# Fitting a nanobody to a NUDIX protein

The target, a NUDIX domain-containing protein from Bacillaceae, presents aromatic and aliphatic side chains interspersed with acidic ones. A binder has to cover the greasy surface without leaving polar groups buried and unpaired. Every structure and binding verdict here comes from computation rather than experiment.

Target sequence: MGYCEDIREMIGDSPLIIVRPSVAIINYKEEIFLSQNVDGIWTIPGGTLQLNESVEECITRIVFENIGINIKALKLFGVYSGQELINRVDERYHTVAIGYLCTEYEGEITPESNQGIEAGFFRFNQ

Starting nanobody: QVQLQESGGGLVQAGDSLRLSCAASGRGFIIPAMGWFRQAPGKEREFVAASGLRTRYADSVKGRFTISRNNAKNTVYLQMNSLKPEDTAVYYCVAPVVSRNLKRIFGFGERYWGQGTQVTVSS

Numbering is sequential along each chain, not by an antibody scheme. Each round alters the running best, initially the starting nanobody. Swaps always concern the binder, whose binding loops are CDR1, CDR2 and CDR3.

## Round 1: Pro96 to Asp and Lys103 to Arg

In CDR3, Pro96 grazes target Leu34 and Trp42, while Lys103 rests on target Tyr80. What do Asp and Arg do here?

Prediction: The pair is predicted to strengthen binding and becomes the running best. The pose shifts, placing Asp96 against target Trp42 and Arg103 against target Phe77. CDR1 gains hydrophobic contacts, which may help, but neither swap can be credited alone.

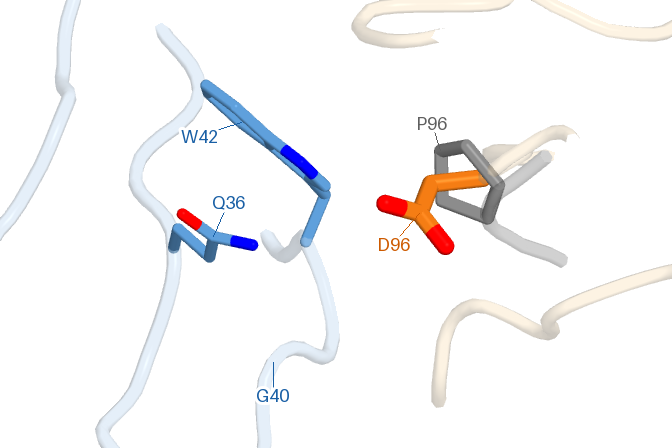
Pro96 to Asp near target Gln36, Gly40 and Trp42, with the old binder overlaid on the new pose (old side chain gray, new orange, target blue). In every panel, a dashed line is a polar contact in that particular model; only those that persist from model to model count as bonds in the text.

## Round 2: Arg100 to Tyr

Arg100 in CDR3 lies along target Phe124, Asn125 and Gln126, making two backbone partners of Phe124 and Gln126 through hydrogen bonds. How does Tyr compare?

Prediction: Tyr is predicted to weaken binding. It still touches target Phe124 and Asn125 but forms neither hydrogen bond. Arginine's flexible reach and multiple donors probably suit this exposed backbone better.

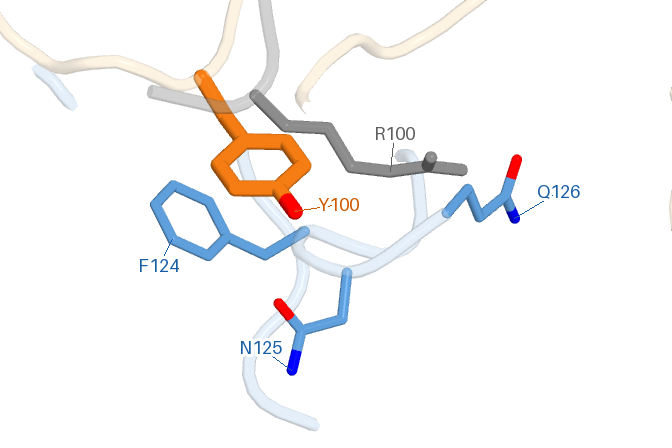
Arg100 to Tyr beside target Phe124, Asn125 and Gln126.

## Round 3: Gly52 to Tyr

Gly52 in CDR2 only brushes target Glu118. What follows from adding a ring?

Prediction: The ring is predicted to weaken binding. Tyr52 meets target Trp42 and Glu118, but binder Leu53 loses its hold on both, so the newcomer seems to displace its neighbour.

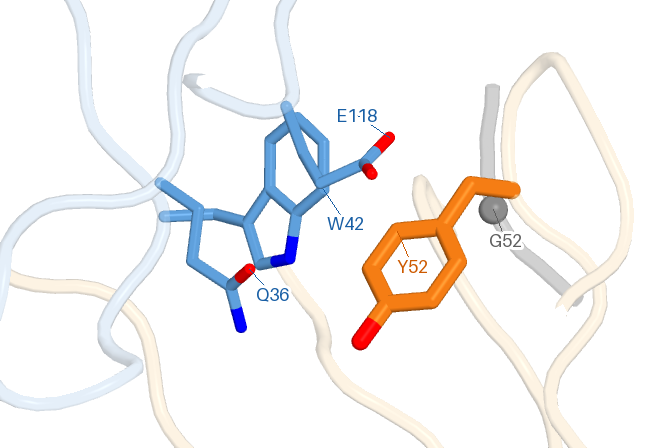
Gly52 to Tyr near target Gln36, Trp42 and Glu118.

## Round 4: Ile30 to Trp

Ile30 in CDR1 sits against target Leu34, Phe122 and Phe124. How does the larger Trp fare?

Prediction: This swap is predicted to weaken binding. Trp30 keeps those partners and adds target Ile32, while binder Glu110 leaves target Arg88. The contacts offer no clear explanation, though bulk may strain the fit.

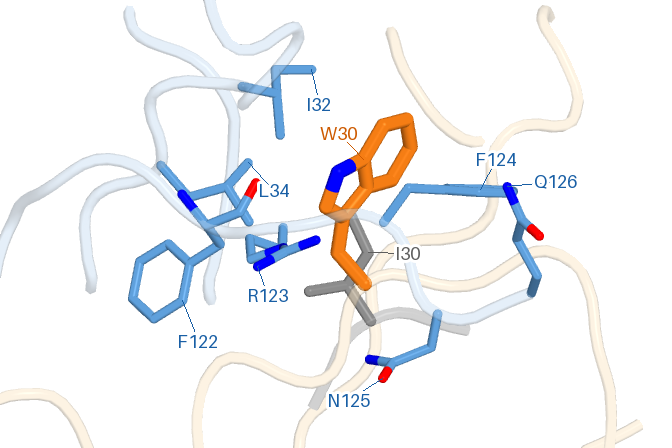
Ile30 to Trp among target Ile32, Leu34, Phe122 and Phe124.

## Round 5: Ile30 to Phe and Leu53 to Tyr

Ile30 shares target Phe122 with CDR2's Leu53, which also contacts target Trp42, Glu118 and Ala119. What happens when both turn aromatic?

Prediction: Together they are predicted to weaken binding greatly. Both lose target Phe122, and Tyr53 also trades Trp42 for Gly120. Branched aliphatic side chains may nest better against these rings.

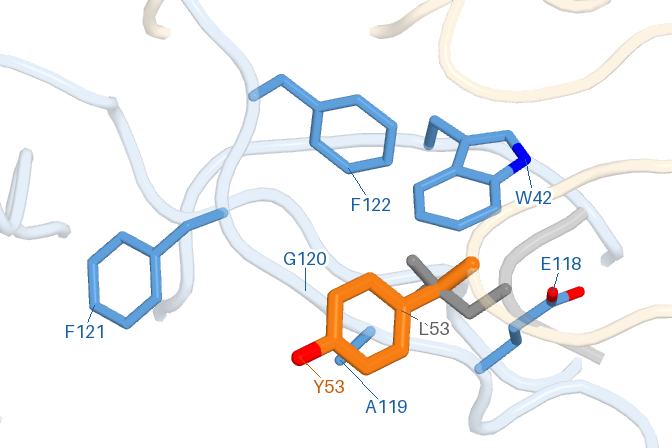
Leu53 to Tyr near target Trp42, Glu118, Ala119, Gly120 and Phe122.

## Round 6: Gly107 to Val

Gly107 in CDR3 makes glancing contact with target Thr43 and Leu85. What does a branched side chain change?

Prediction: Val is predicted to strengthen binding and joins the running best. It settles against target Tyr80, Glu84 and Leu85, probably covering greasy surface that glycine leaves open. Binder Asp96 also gains a hydrogen bond to the target's Trp42 backbone.

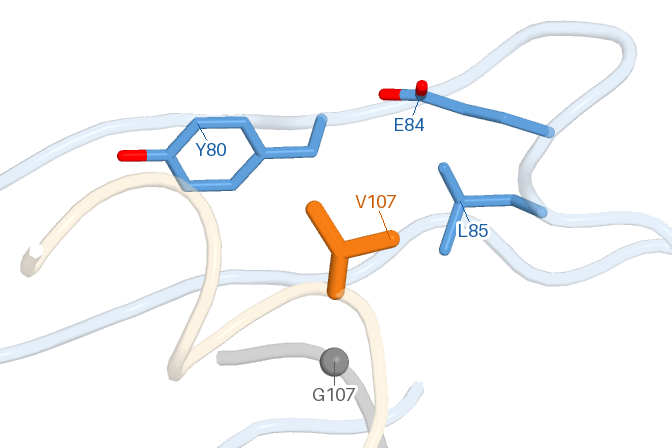
Gly107 to Val beside target Tyr80, Glu84 and Leu85.

## Round 7: Asn101 to Asp

Asn101 in CDR3 has no stable partner on the target. Does a negative charge here matter?

Prediction: The change is predicted to weaken binding. Asp101 finds no partner either, and binder Val107 loses target Tyr80. Any effect is presumably indirect.

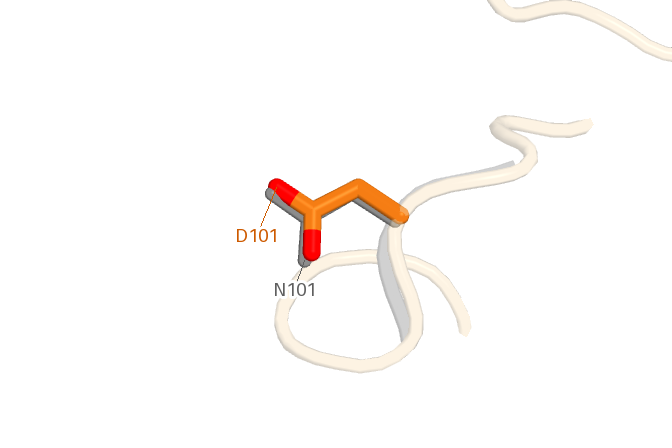
Asn101 to Asp, with no target residue close enough to draw.

## Round 8: Arg56 to Tyr and Asn101 to Asp

Arg56 in CDR2 skims target Gln36, while Asn101 remains unpartnered. How do Tyr and Asp perform together?

Prediction: They are predicted to weaken binding. Tyr56 reaches target Glu118, but binder Asp96 loses its hydrogen bond and Val107 again leaves target Tyr80. Asp101 alone also falls short, so Tyr56's role is uncertain.

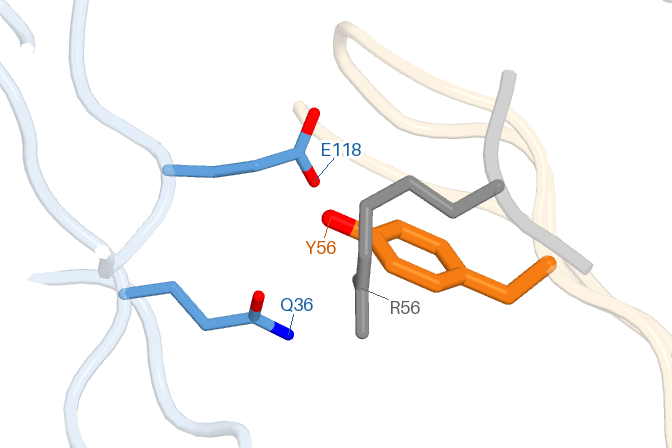
Arg56 to Tyr near target Gln36 and Glu118.

## Round 9: Gly52 to Ser

Gly52 still lies at the fringe of target Glu118. What about a small polar side chain?

Prediction: Ser is predicted to weaken binding. It hydrogen-bonds to target Glu118, yet binder Val107 loses target Tyr80. With both Ser and Tyr behind, the loop may need glycine's backbone freedom.

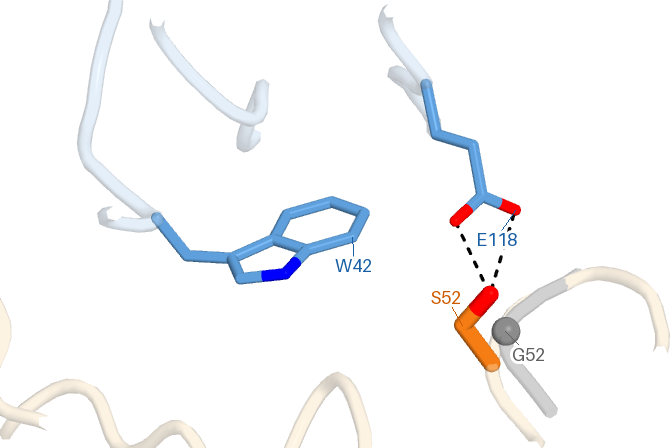
Gly52 to Ser near target Trp42 and Glu118.

## Round 10: Arg103 to Leu and Gly109 to Val

In CDR3, Arg103 now only grazes target Phe77 and Tyr80, and Gly109 brushes target Thr43. What comes of making both hydrophobic?

Prediction: The pair is predicted to weaken binding severely. No reliable pose emerges, so contacts cannot explain the result or single out either swap.

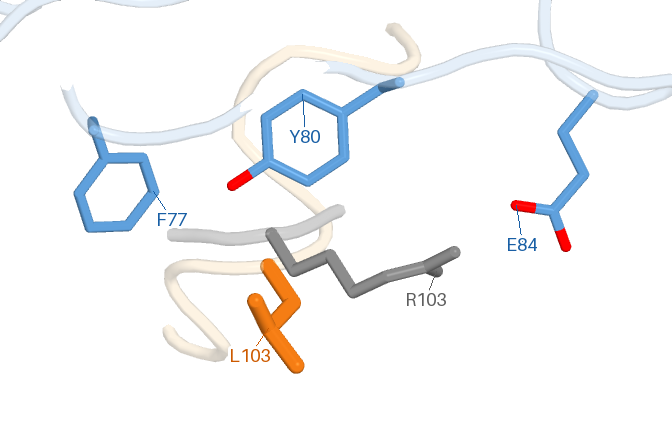
Arg103 to Leu near target Phe77, Tyr80 and Glu84.

## Round 11: Arg56 to Leu and Phe106 to Ile

Arg56 skims target Gln36. Phe106 in CDR3 occupies a pocket of target Ser22, Val23, Ala24, Ile44, Phe77, Tyr80, Gly99 and Tyr100. How do Leu and Ile compare?

Prediction: These swaps are predicted to weaken binding sharply. Leu56 has no lasting contact, and Ile106 retains only target Ile44, Phe77 and Tyr80. An underfilled pocket is plausible, though Leu56 may contribute.

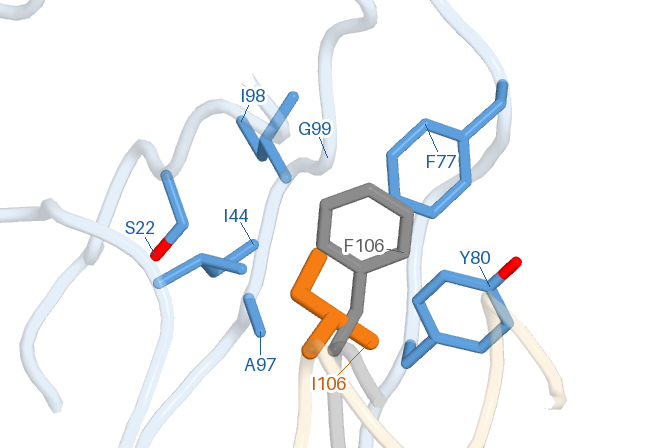
Phe106 to Ile among target Ser22, Ile44, Phe77, Tyr80 and Gly99.

## Round 12: Ser99 to Asn and Val107 to Pro

In CDR3, Ser99 lightly touches target Phe124, and Val107 covers target Tyr80, Glu84 and Leu85. What do Asn and Pro bring?

Prediction: The combination is predicted to weaken binding greatly. The pose shifts and Asn99 has no steady partner. Pro107 exchanges valine's contacts for target Ile44 and a backbone hydrogen bond to Thr43. Proline may reshape the loop, but its effect is not isolated.

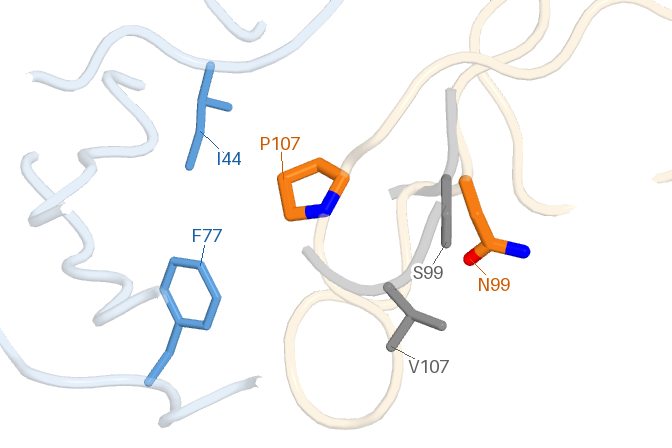
Val107 to Pro, alongside Ser99 to Asn, with target Ile44 and Phe77 drawn and the old binder overlaid on the new pose.

## Round 13: Phe106 to Tyr

Phe106 fills the pocket around target Ile44, Phe77 and Tyr80. What difference does one hydroxyl make?

Prediction: It is predicted to weaken binding drastically. The pose shifts, and Tyr106 lies outside the pocket, against target Phe124. The pocket probably lacks room or a polar partner for the hydroxyl.

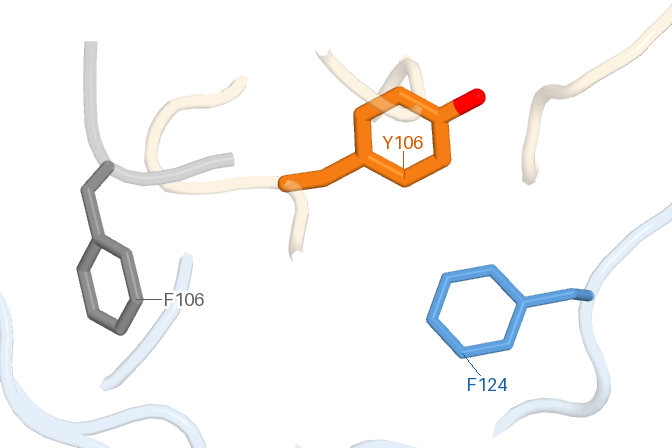
Phe106 to Tyr with target Phe124, the old binder overlaid on the new pose.

## Round 14: Asn101 to Asp and Glu110 to Gly

Asn101 has no steady contact, and Glu110 in CDR3 just reaches target Ile41. What happens with Asp and Gly together?

Prediction: The pair is predicted to strengthen binding and enters the running best. Asp101 grazes target Phe124 and Gly110 grazes Ile41, which explains little. Since Asp101 alone does worse, Gly110 appears to tip the balance, perhaps by freeing the loop or offsetting the added charge. It is untested on its own.

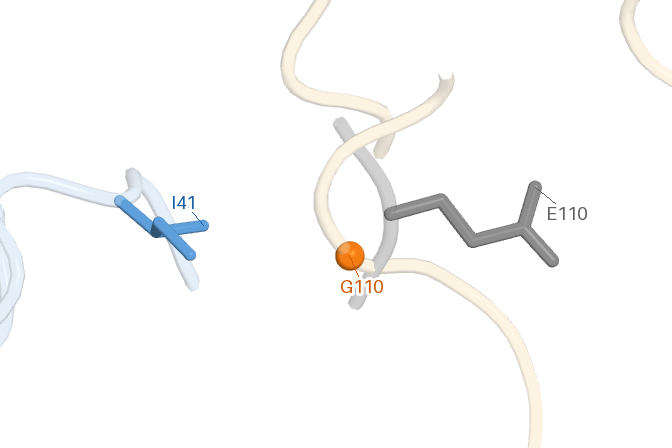
Glu110 to Gly beside target Ile41.

## Round 15: Phe108 to Lys

Phe108 in CDR3 leans on target Glu84. How does a positive charge fare beside this acid?

Prediction: Lys is predicted to leave binding about the same, so the running best keeps Phe. Lys108 hardly reaches target Glu84 and forms no salt bridge, suggesting that this contact matters little.

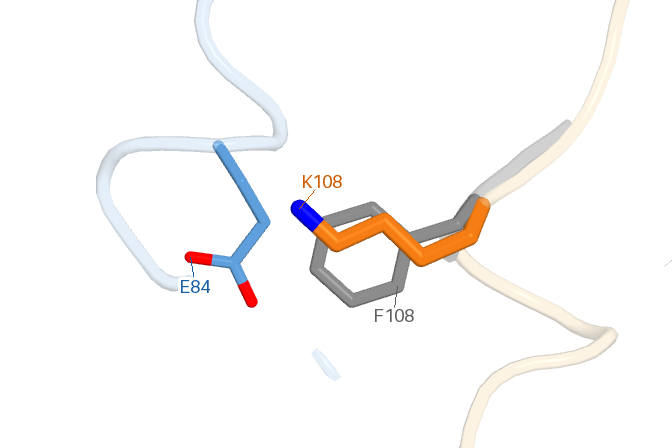
Phe108 to Lys near target Glu84.

## Round 16: Leu53 to Tyr

Leu53 now rests on target Trp42 and Phe122. What does Tyr do as a lone swap?

Prediction: Tyr is predicted to weaken binding. It leaves both rings for target Glu118 and Ala119, with a backbone hydrogen bond to Glu118. That bond apparently cannot repay the lost hydrophobic packing.

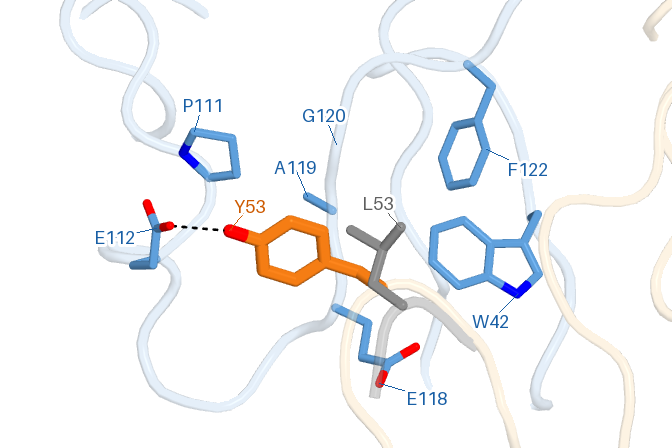
Leu53 to Tyr near target Trp42, Glu118, Ala119 and Phe122.

## Round 17: Arg56 to Met and Asp96 to Val

Arg56 skims target Gln36. Asp96 contacts target Ile41 and Trp42, hydrogen-bonding to the latter's backbone. What follows when both become nonpolar?

Prediction: The swaps are predicted to weaken binding greatly. The pose shifts, and Met56 meets target Gln36 and Gly40. Val96 keeps the packing, but its side chain cannot hydrogen-bond, a plausible cost that cannot be separated from Met56's effect.

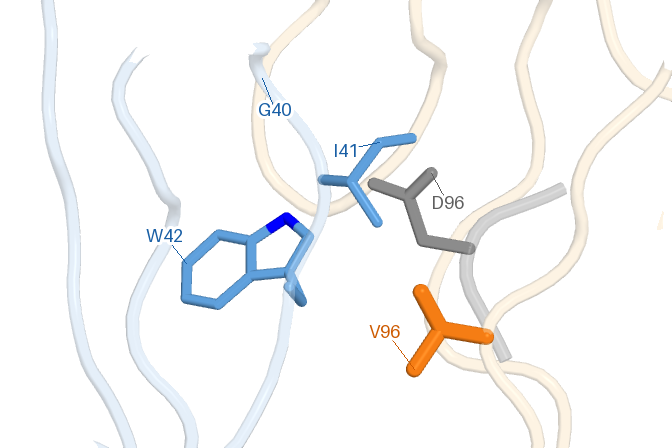
Asp96 to Val beside target Gly40, Ile41 and Trp42.

## What this target wants

The best design comes from round 14 and carries Asp96, Asp101, Arg103, Val107 and Gly110. It has a confidently modelled interface and is predicted to bind far more strongly than the start.

Final nanobody: QVQLQESGGGLVQAGDSLRLSCAASGRGFIIPAMGWFRQAPGKEREFVAASGLRTRYADSVKGRFTISRNNAKNTVYLQMNSLKPEDTAVYYCVADVVSRDLRRIFVFGGRYWGQGTQVTVSS

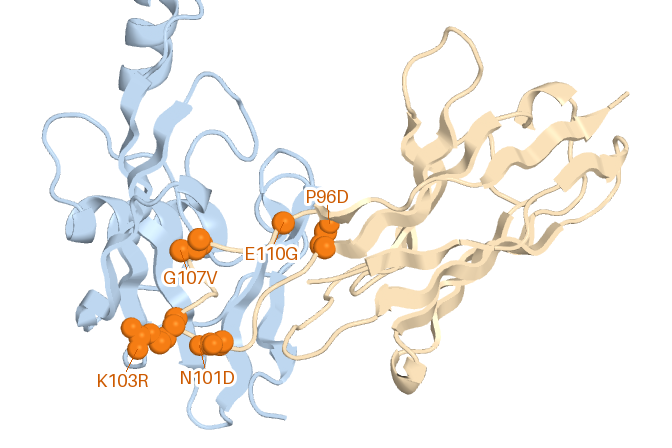
The final complex, with the target pale blue, the binder pale orange and changed side chains as orange spheres.

The predictions favor hydrophobic side chains of closely matched shape: binder Phe106 in the pocket around target Ile44 and Phe77, Val107 against target Tyr80 and Leu85, Leu53 on target Trp42 and Phe122, and Ile30 on target Phe122 and Phe124.

They also favor polar groups that engage target backbone, notably binder Arg100 at target Arg123 and Phe124, and probably Asp96 at target Trp42. Binder position 52 does best as glycine, Asp101 is favored only alongside Gly110, and position 108 accepts Phe or Lys.

The changes to avoid, by these predictions, are a hydroxyl on the binder's Phe106, aromatic rings at 30, 53 or 100, and Ser or Tyr at 52. An added contact is no guarantee of predicted gain, especially when an existing one gives way.